Engineer: The surface this binder covers is mostly helical, with neighbouring loops, on a nucleoside 2-deoxyribosyltransferase from Prevotellaceae. The binder is a 63-residue minibinder with two helices.

Target: MRFLKIYLASSWRNKHFENLLNALRIQGYYTYDFKHPEDNELSGFSWEKVDKDFEKWTCRDFKEGLHHPEAVKAFEKDFHAMQEADYCVLLLPCGRSAHSEAGWMKGQGKKVFVLDMSEKPTPELMYQMFDAYVTRPIDLVEHIEAAFHKDNMLLKENFSTHGQSDKETD

Starting binder: MLSEEEERRERERMEELRRELGREYIRRVEELERRGETDSPEGRAMREVVEIYYRMLERERRR

Computed backbone of the complex, before any changes:
Amino acid sequence: MRFLKIYLASSWRNKHFENLLNALRIQGYYTYDFKHPEDNELSGFSWEKVDKDFEKWTCRDFKEGLHHPEAVKAFEKDFHAMQEADYCVLLLPCGRSAHSEAGWMKGQGKKVFVLDMSEKPTPELMYQMFDAYVTRPIDLVEHIEAAFHKDNMLLKENFSTHGQSDKETD
Amino acid sequence: MLSEEEERRERERMEELRRELGREYIRRVEELERRGETDSPEGRAMREVVEIYYRMLERERRR
């Protein structure tokens, strides 16, 4: 019930992505790999799939390209994974897309953990809204395990003491 | 949601994947050790994955 689902938000260029993905899978978490969303040979989304000249786009061109079937399909796959996941891991260094994903997931009430594997950090005040900031994969795993255990303990207590625990919402 | 049997099969797949990945990373670290390369960024990253795997095995033995 059983499998904690994790959305791993990062840059496809992040050199730590594969090792972290595998570490999370070793812990028994379902972890979405946006580089291989379908478990096949196909690579993830690239703007070249929409237009080989995308680097020359004006904002008008981008507005049109954003709604291209390839872009829509890629967005929908990632967004579905974000909705299905229980927690988000924001793996630094990464770009604005990953930050947007983490922010949206936190706004949905999901837990967000930052793992900063940058050689040189870029200070960011908004990380205050997230549930942890760590610099080692082992510390990340410990935080996730603690959060997941606590969530399951609270769930068991509510079932065991049903009839009193949530009256505060009224 | 998955049926009880589907859920059990998924659990078995996950257990097989976890152990396969753990053993693969142990092999990778051992190869790097033979080449004296465990202090590279890649070597440090792989040793951290192996540490995570050993911690997982330790917890399972205590249960």

Analyst: Every structure and change in binding here is computed, not measured. Each trial is compared with the parent, the best design so far.

Engineer: Consider R18H with A45Y. In the binder's first helix, Arg18 hydrogen-bonds to the backbone of target Ile26; in the second, Ala45 grazes target Asn19. Does predicted binding rise, fall or hold?

Analyst: It falls sharply, and no reliable pose emerges. Histidine may be too short to reach that backbone, or tyrosine too bulky.

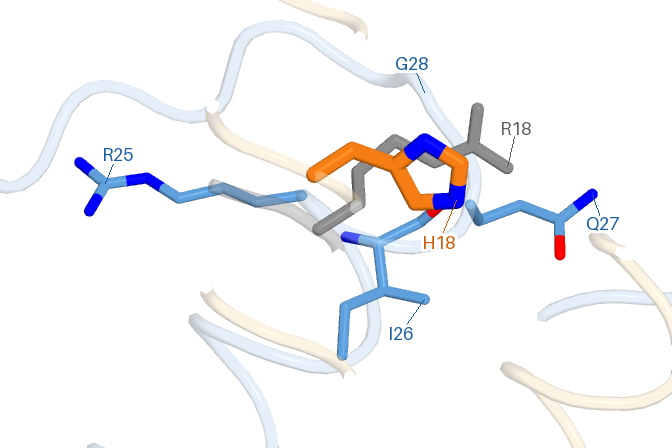
R18H near target Ile26 and Gly28, with the old side chain gray, the new one orange and target residues blue. Each close-up shows one of several predicted models, with close polar atoms joined by dashes; the description keeps to bonds found in a majority of the models.

Engineer: Would R11Q, L17D and I52E mature affinity? Arg11 touches target Phe3, Leu17 target Arg25, and Ile52 target Gln27, Pro137 and Ile138.

Analyst: No, predicted affinity erodes badly, leaving the pose uncertain. Putting charges in place of two hydrophobic contact residues is a plausible cause.

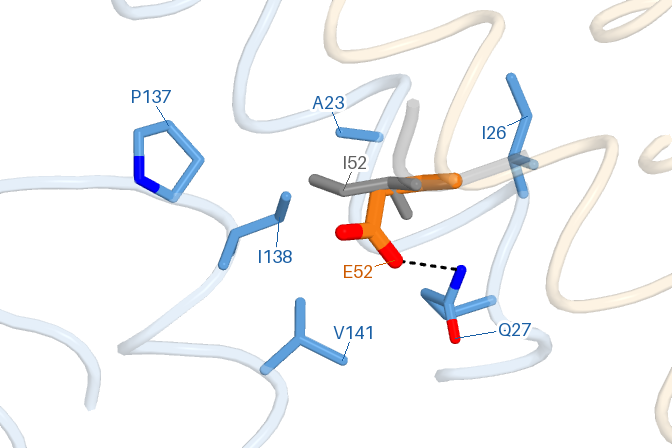
I52E beside target Gln27, Pro137 and Ile138.

Engineer: Do E10N and Y53Q weaken or strengthen the grip? Glu10 lies against target Phe3 and hydrogen-bonds to target Tyr30, while Tyr53 covers target Ile26.

Analyst: They greatly weaken the modelled grip, with no convincing placement. Both side chains shrink, so either could leave its partners out of reach.

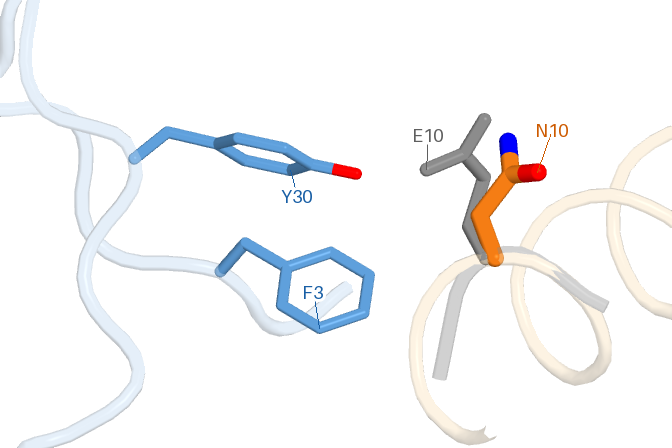
E10N, overlaid on the parent's pose, near target Phe3 and Tyr30.

Engineer: Tell me whether R13K with A45T helps or harms. Arg13 has no lasting contact, and Ala45 only brushes target Asn19.

Analyst: The pair is predicted to help and becomes the parent. Lys13 stays free, Thr45 settles against target Asn19 as binder Val49 leaves it, and binder Glu48 gains a salt bridge to target Arg136. Threonine may fill a small gap, though its effect isn't isolated.

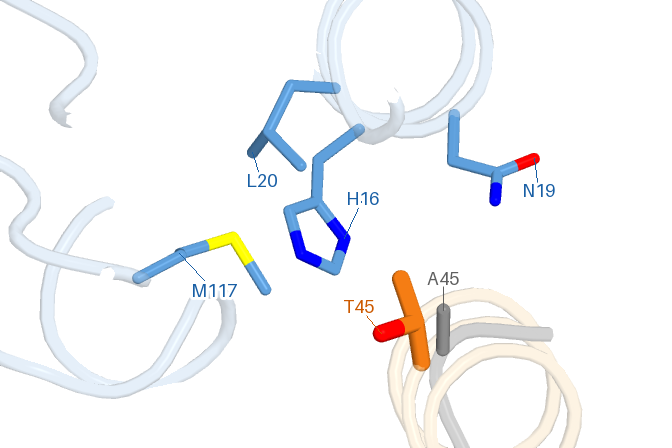
A45T among target His16, Asn19 and Met117.

Engineer: Consider E7T with R11L. Glu7 skims target Met1 and Arg2; Arg11 touches target Phe3 and bonds to the target's Met1 backbone. What happens to binding?

Analyst: It is preserved in the prediction, so the parent stays. Thr7 hardly makes contact, while Leu11 lies against target Met1 and Phe3, perhaps offsetting the lost hydrogen bond.

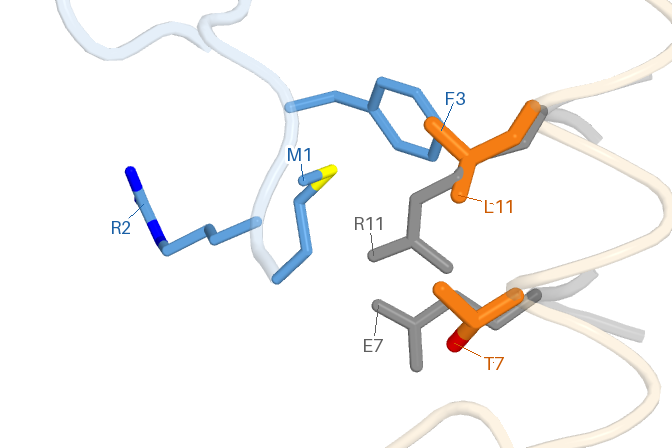
E7T and R11L by target Met1, Arg2 and Phe3.

Engineer: Would L2M with P41Q mature affinity? Neither Leu2, in a loop, nor Pro41, in the second helix, steadily touches the target.

Analyst: Yes, predicted affinity improves, and both carry forward. Met2 makes no steady contact, but Gln41 hydrogen-bonds to target His16 and the backbone of target Met117. That polar reach, which proline lacks, is the likelier explanation.

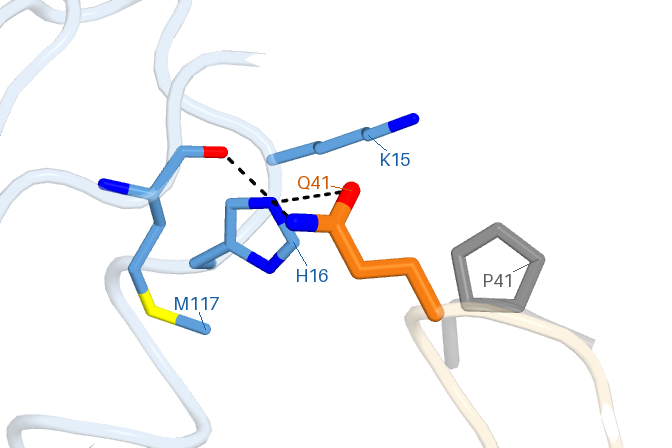
P41Q near target His16 and Met117.

Engineer: How do R11L, E16A and E42M affect the grip? Arg11 rests on target Phe3, Glu16 has no steady partner, and Glu42 hydrogen-bonds to target Asn19.

Analyst: The computed grip is essentially unchanged, and none is kept. Leu11 still meets target Phe3, Ala16 stays free, Met42 lies along target Lys15, and binder Leu17 leaves target Arg25. Gains and losses may cancel.

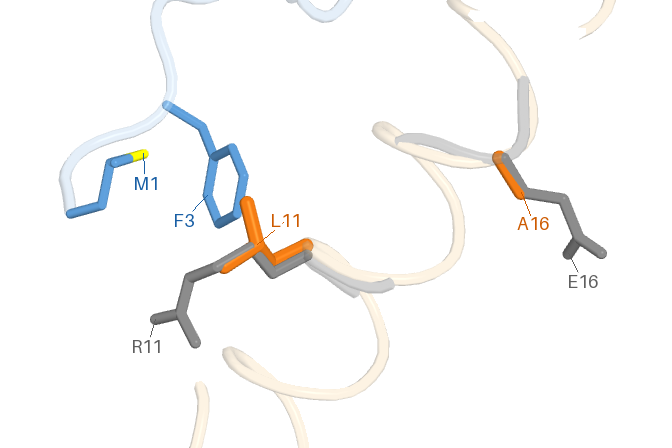
R11L and E16A, shown with target Met1 and Phe3.

Engineer: Does M56A help or harm? Met56, in the second helix, only grazes target Ile26.

Analyst: It helps predicted binding and joins the parent. Alanine makes equally little contact, but binder Met14 reaches target Tyr29, and binder Arg18 trades contact with target Gly28 for a bond to the target's Gln27 backbone. Removing bulk may let the binder seat differently.

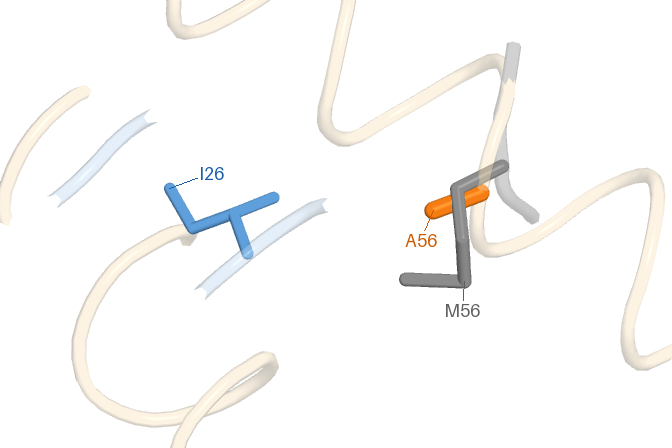
M56A near target Ile26.

Engineer: Consider E48N with V49L. Glu48 forms a salt bridge with target Arg136 and bonds to the backbone of target Ile138; Val49 sits on target Ala23. Does binding rise or fall?

Analyst: It falls steeply in the prediction. Asn48 keeps the backbone bond but loses the salt bridge. Leu49 shifts to target Asn19, which binder Tyr25 releases. Lost charge pairing or crowding could be responsible.

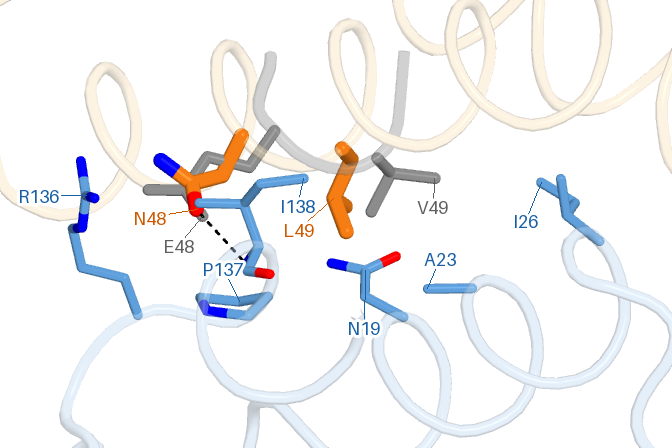
E48N and V49L near target Asn19, Ala23, Arg136 and Ile138.

Engineer: Would E42M alone mature affinity? Glu42 hydrogen-bonds to target Asn19.

Analyst: No, predicted affinity stays flat, and the parent stands. Methionine again lies along target Lys15, apparently an even exchange for the bond.

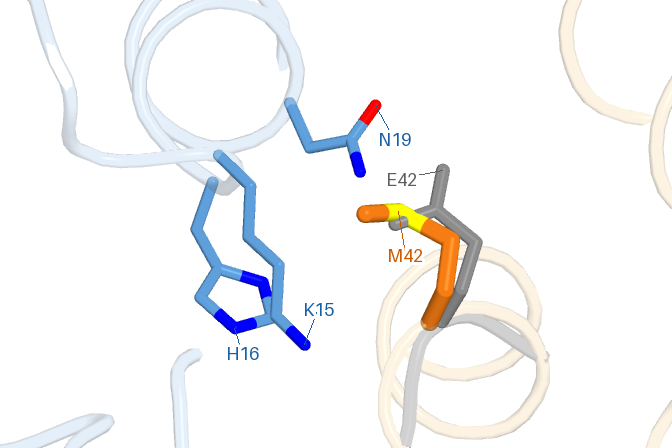
E42M beside target Lys15 and Asn19.

Engineer: Does V49I weaken or strengthen the grip? Val49 rests on target Ala23.

Analyst: Neither, according to the prediction, so valine stays. Isoleucine keeps target Ala23 and adds target Asn19. It branches near the backbone as valine does, which may explain the tolerance.

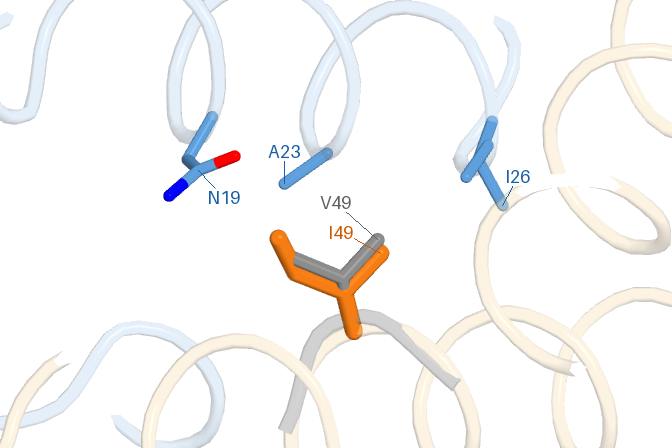
V49I near target Asn19 and Ala23.

Engineer: Tell me whether M14I helps or harms. Met14, in the first helix, spans target Phe3, Gly28 and Tyr29.

Analyst: It harms predicted binding and is set aside. Ile14 misses target Tyr29, and binder Arg18 loses its bond to target Gln27. In this parent, methionine's longer reach seems useful.

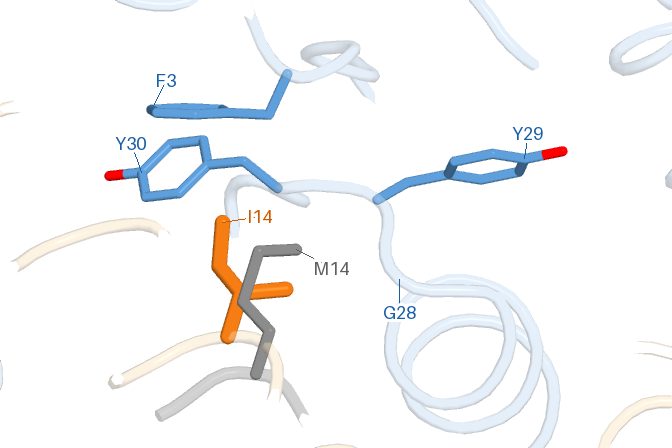
M14I among target Phe3, Gly28 and Tyr29.

Engineer: Consider L17E, L21Q and M46W. Leu17 touches target Arg25, Leu21 target Asn22 and Ile26, and Met46 brushes target Asn19. Where does binding go?

Analyst: Far down in the prediction, with no dependable pose. Polar replacements may spoil the leucines' packing, or tryptophan may not fit.

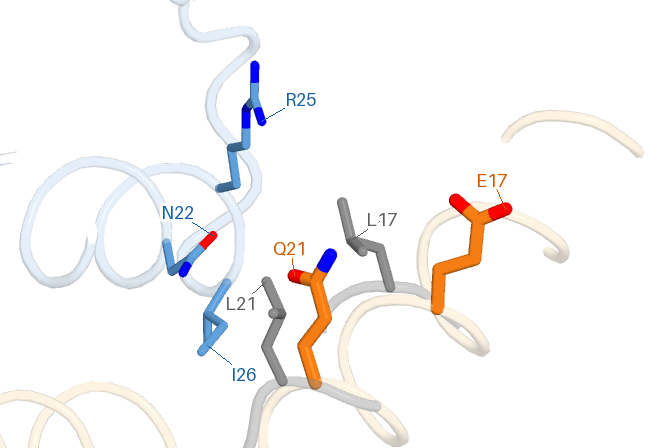
L17E and L21Q facing target Asn22, Arg25 and Ile26.

Engineer: Would E7V, M14I and E42M together mature affinity? Glu7 skims target Met1 and Phe3, Met14 spans target Phe3, Gly28 and Tyr29, and Glu42 bonds to target Asn19.

Analyst: Yes, predicted affinity matures, giving a new parent. Val7 packs against target Phe3, Ile14 keeps target Phe3 and Gly28, and Met42 meets target Lys15. Separately, M14I hurt and E42M was neutral, which points to valine's hydrophobic contact, although it may depend on the combination.

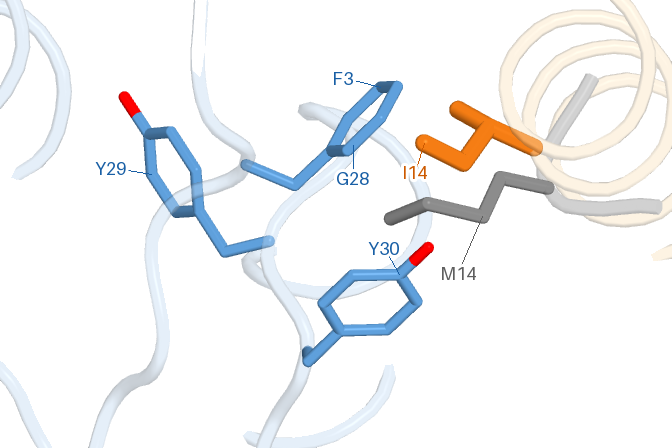
M14I with target Phe3, Gly28, Tyr29 and Tyr30.

Engineer: What do E10G, R18I and G22N do to the grip? Glu10 bonds to target Tyr30, Arg18 to the target backbone at Ile26 and Gln27, and Gly22 grazes target Ile26.

Analyst: They weaken the computed grip severely, and the pose is unresolved. Glycine and isoleucine cannot make those side-chain hydrogen bonds, and asparagine may crowd the site, so blame is hard to assign.

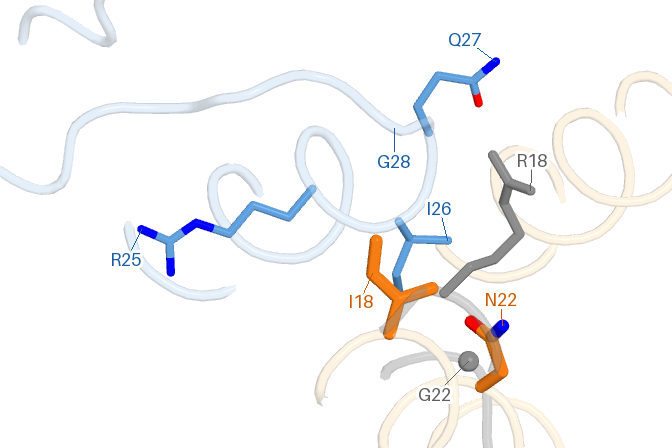
R18I and G22N near target Ile26 and Gln27.

Engineer: Do V7I and T45Q help or harm? Val7 touches target Phe3, and Thr45 target Asn19 and Met117.

Analyst: They are predicted to do substantial harm. Ile7 keeps target Phe3, and Gln45 bonds to target His16 and Asn19. However, binder Gln41 loses its hydrogen bonds and binder Met42 leaves target Lys15. The longer Gln45 probably displaces its neighbours.

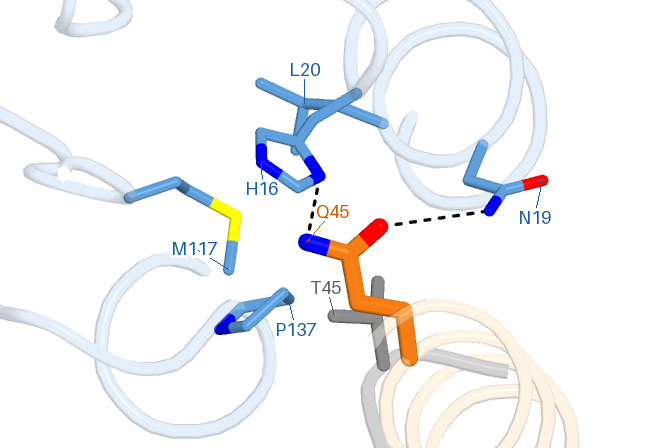
T45Q among target His16, Asn19 and Met117.

Engineer: Consider E10K. Glu10 lies against target Phe3 and hydrogen-bonds to target Tyr30. Is binding raised, lowered or preserved?

Analyst: Predicted binding is lowered greatly. Lysine keeps target Phe3 but loses the Tyr30 bond, and binder Arg18 releases target Gln27, despite added packing by binder Arg11 and Ile14. The target tyrosine likely favors a carboxylate acceptor, consistent with the poor results of the sets containing E10N and E10G.

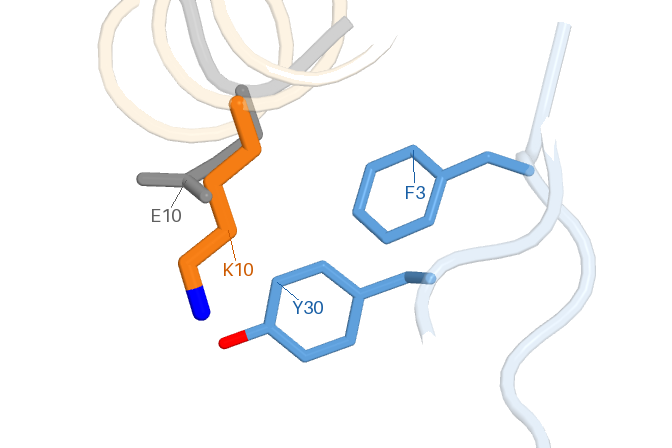
E10K near target Phe3 and Tyr30, with the parent overlaid on the new pose.

Engineer: Which design comes out best?

Analyst: The one carrying L2M, E7V, R13K, M14I, P41Q, E42M, A45T and M56A. It is predicted to bind far better than the start, with a confidently modelled interface.

Final binder: MMSEEEVRREREKIEELRRELGREYIRRVEELERRGETDSQMGRTMREVVEIYYRALERERRR

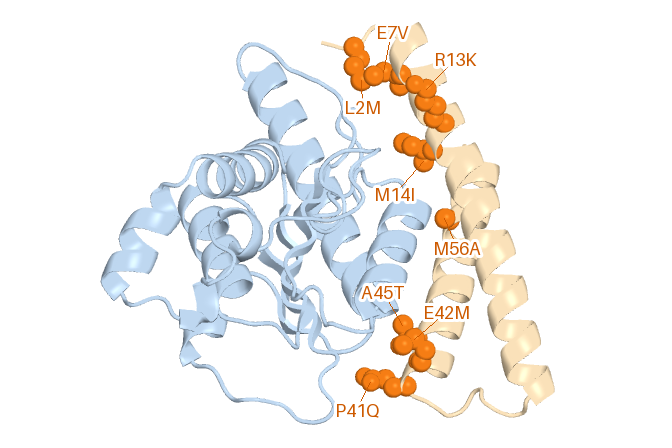
The final complex, with the target pale blue, the binder pale orange and side chains that differ from the start as orange spheres.

Engineer: What does this target want from a binder?

Analyst: On the first helix, the predictions favor hydrophobic Val7 and Ile14 together at target Phe3, an acidic Glu10 for target Tyr30, and a long donor, Arg18, for the target backbone at Ile26 and Gln27. On the second, they favor polar Gln41 at target His16 and Met117, compact Thr45 at target Asn19, acidic Glu48 at target Arg136, valine or isoleucine over target Ala23, and a small residue at 56.

Binder Leu17, Leu21 and Tyr53 pack around target Arg25 and Ile26, and binder Ile52 around target Pro137 and Ile138. Binder positions 11 and 42 appear tolerant. The predictions disfavor lysine at 10 and, on evidence from combined substitutions only, polar replacements for those packing residues, shorter side chains at 18 or 48, and bulk at 45.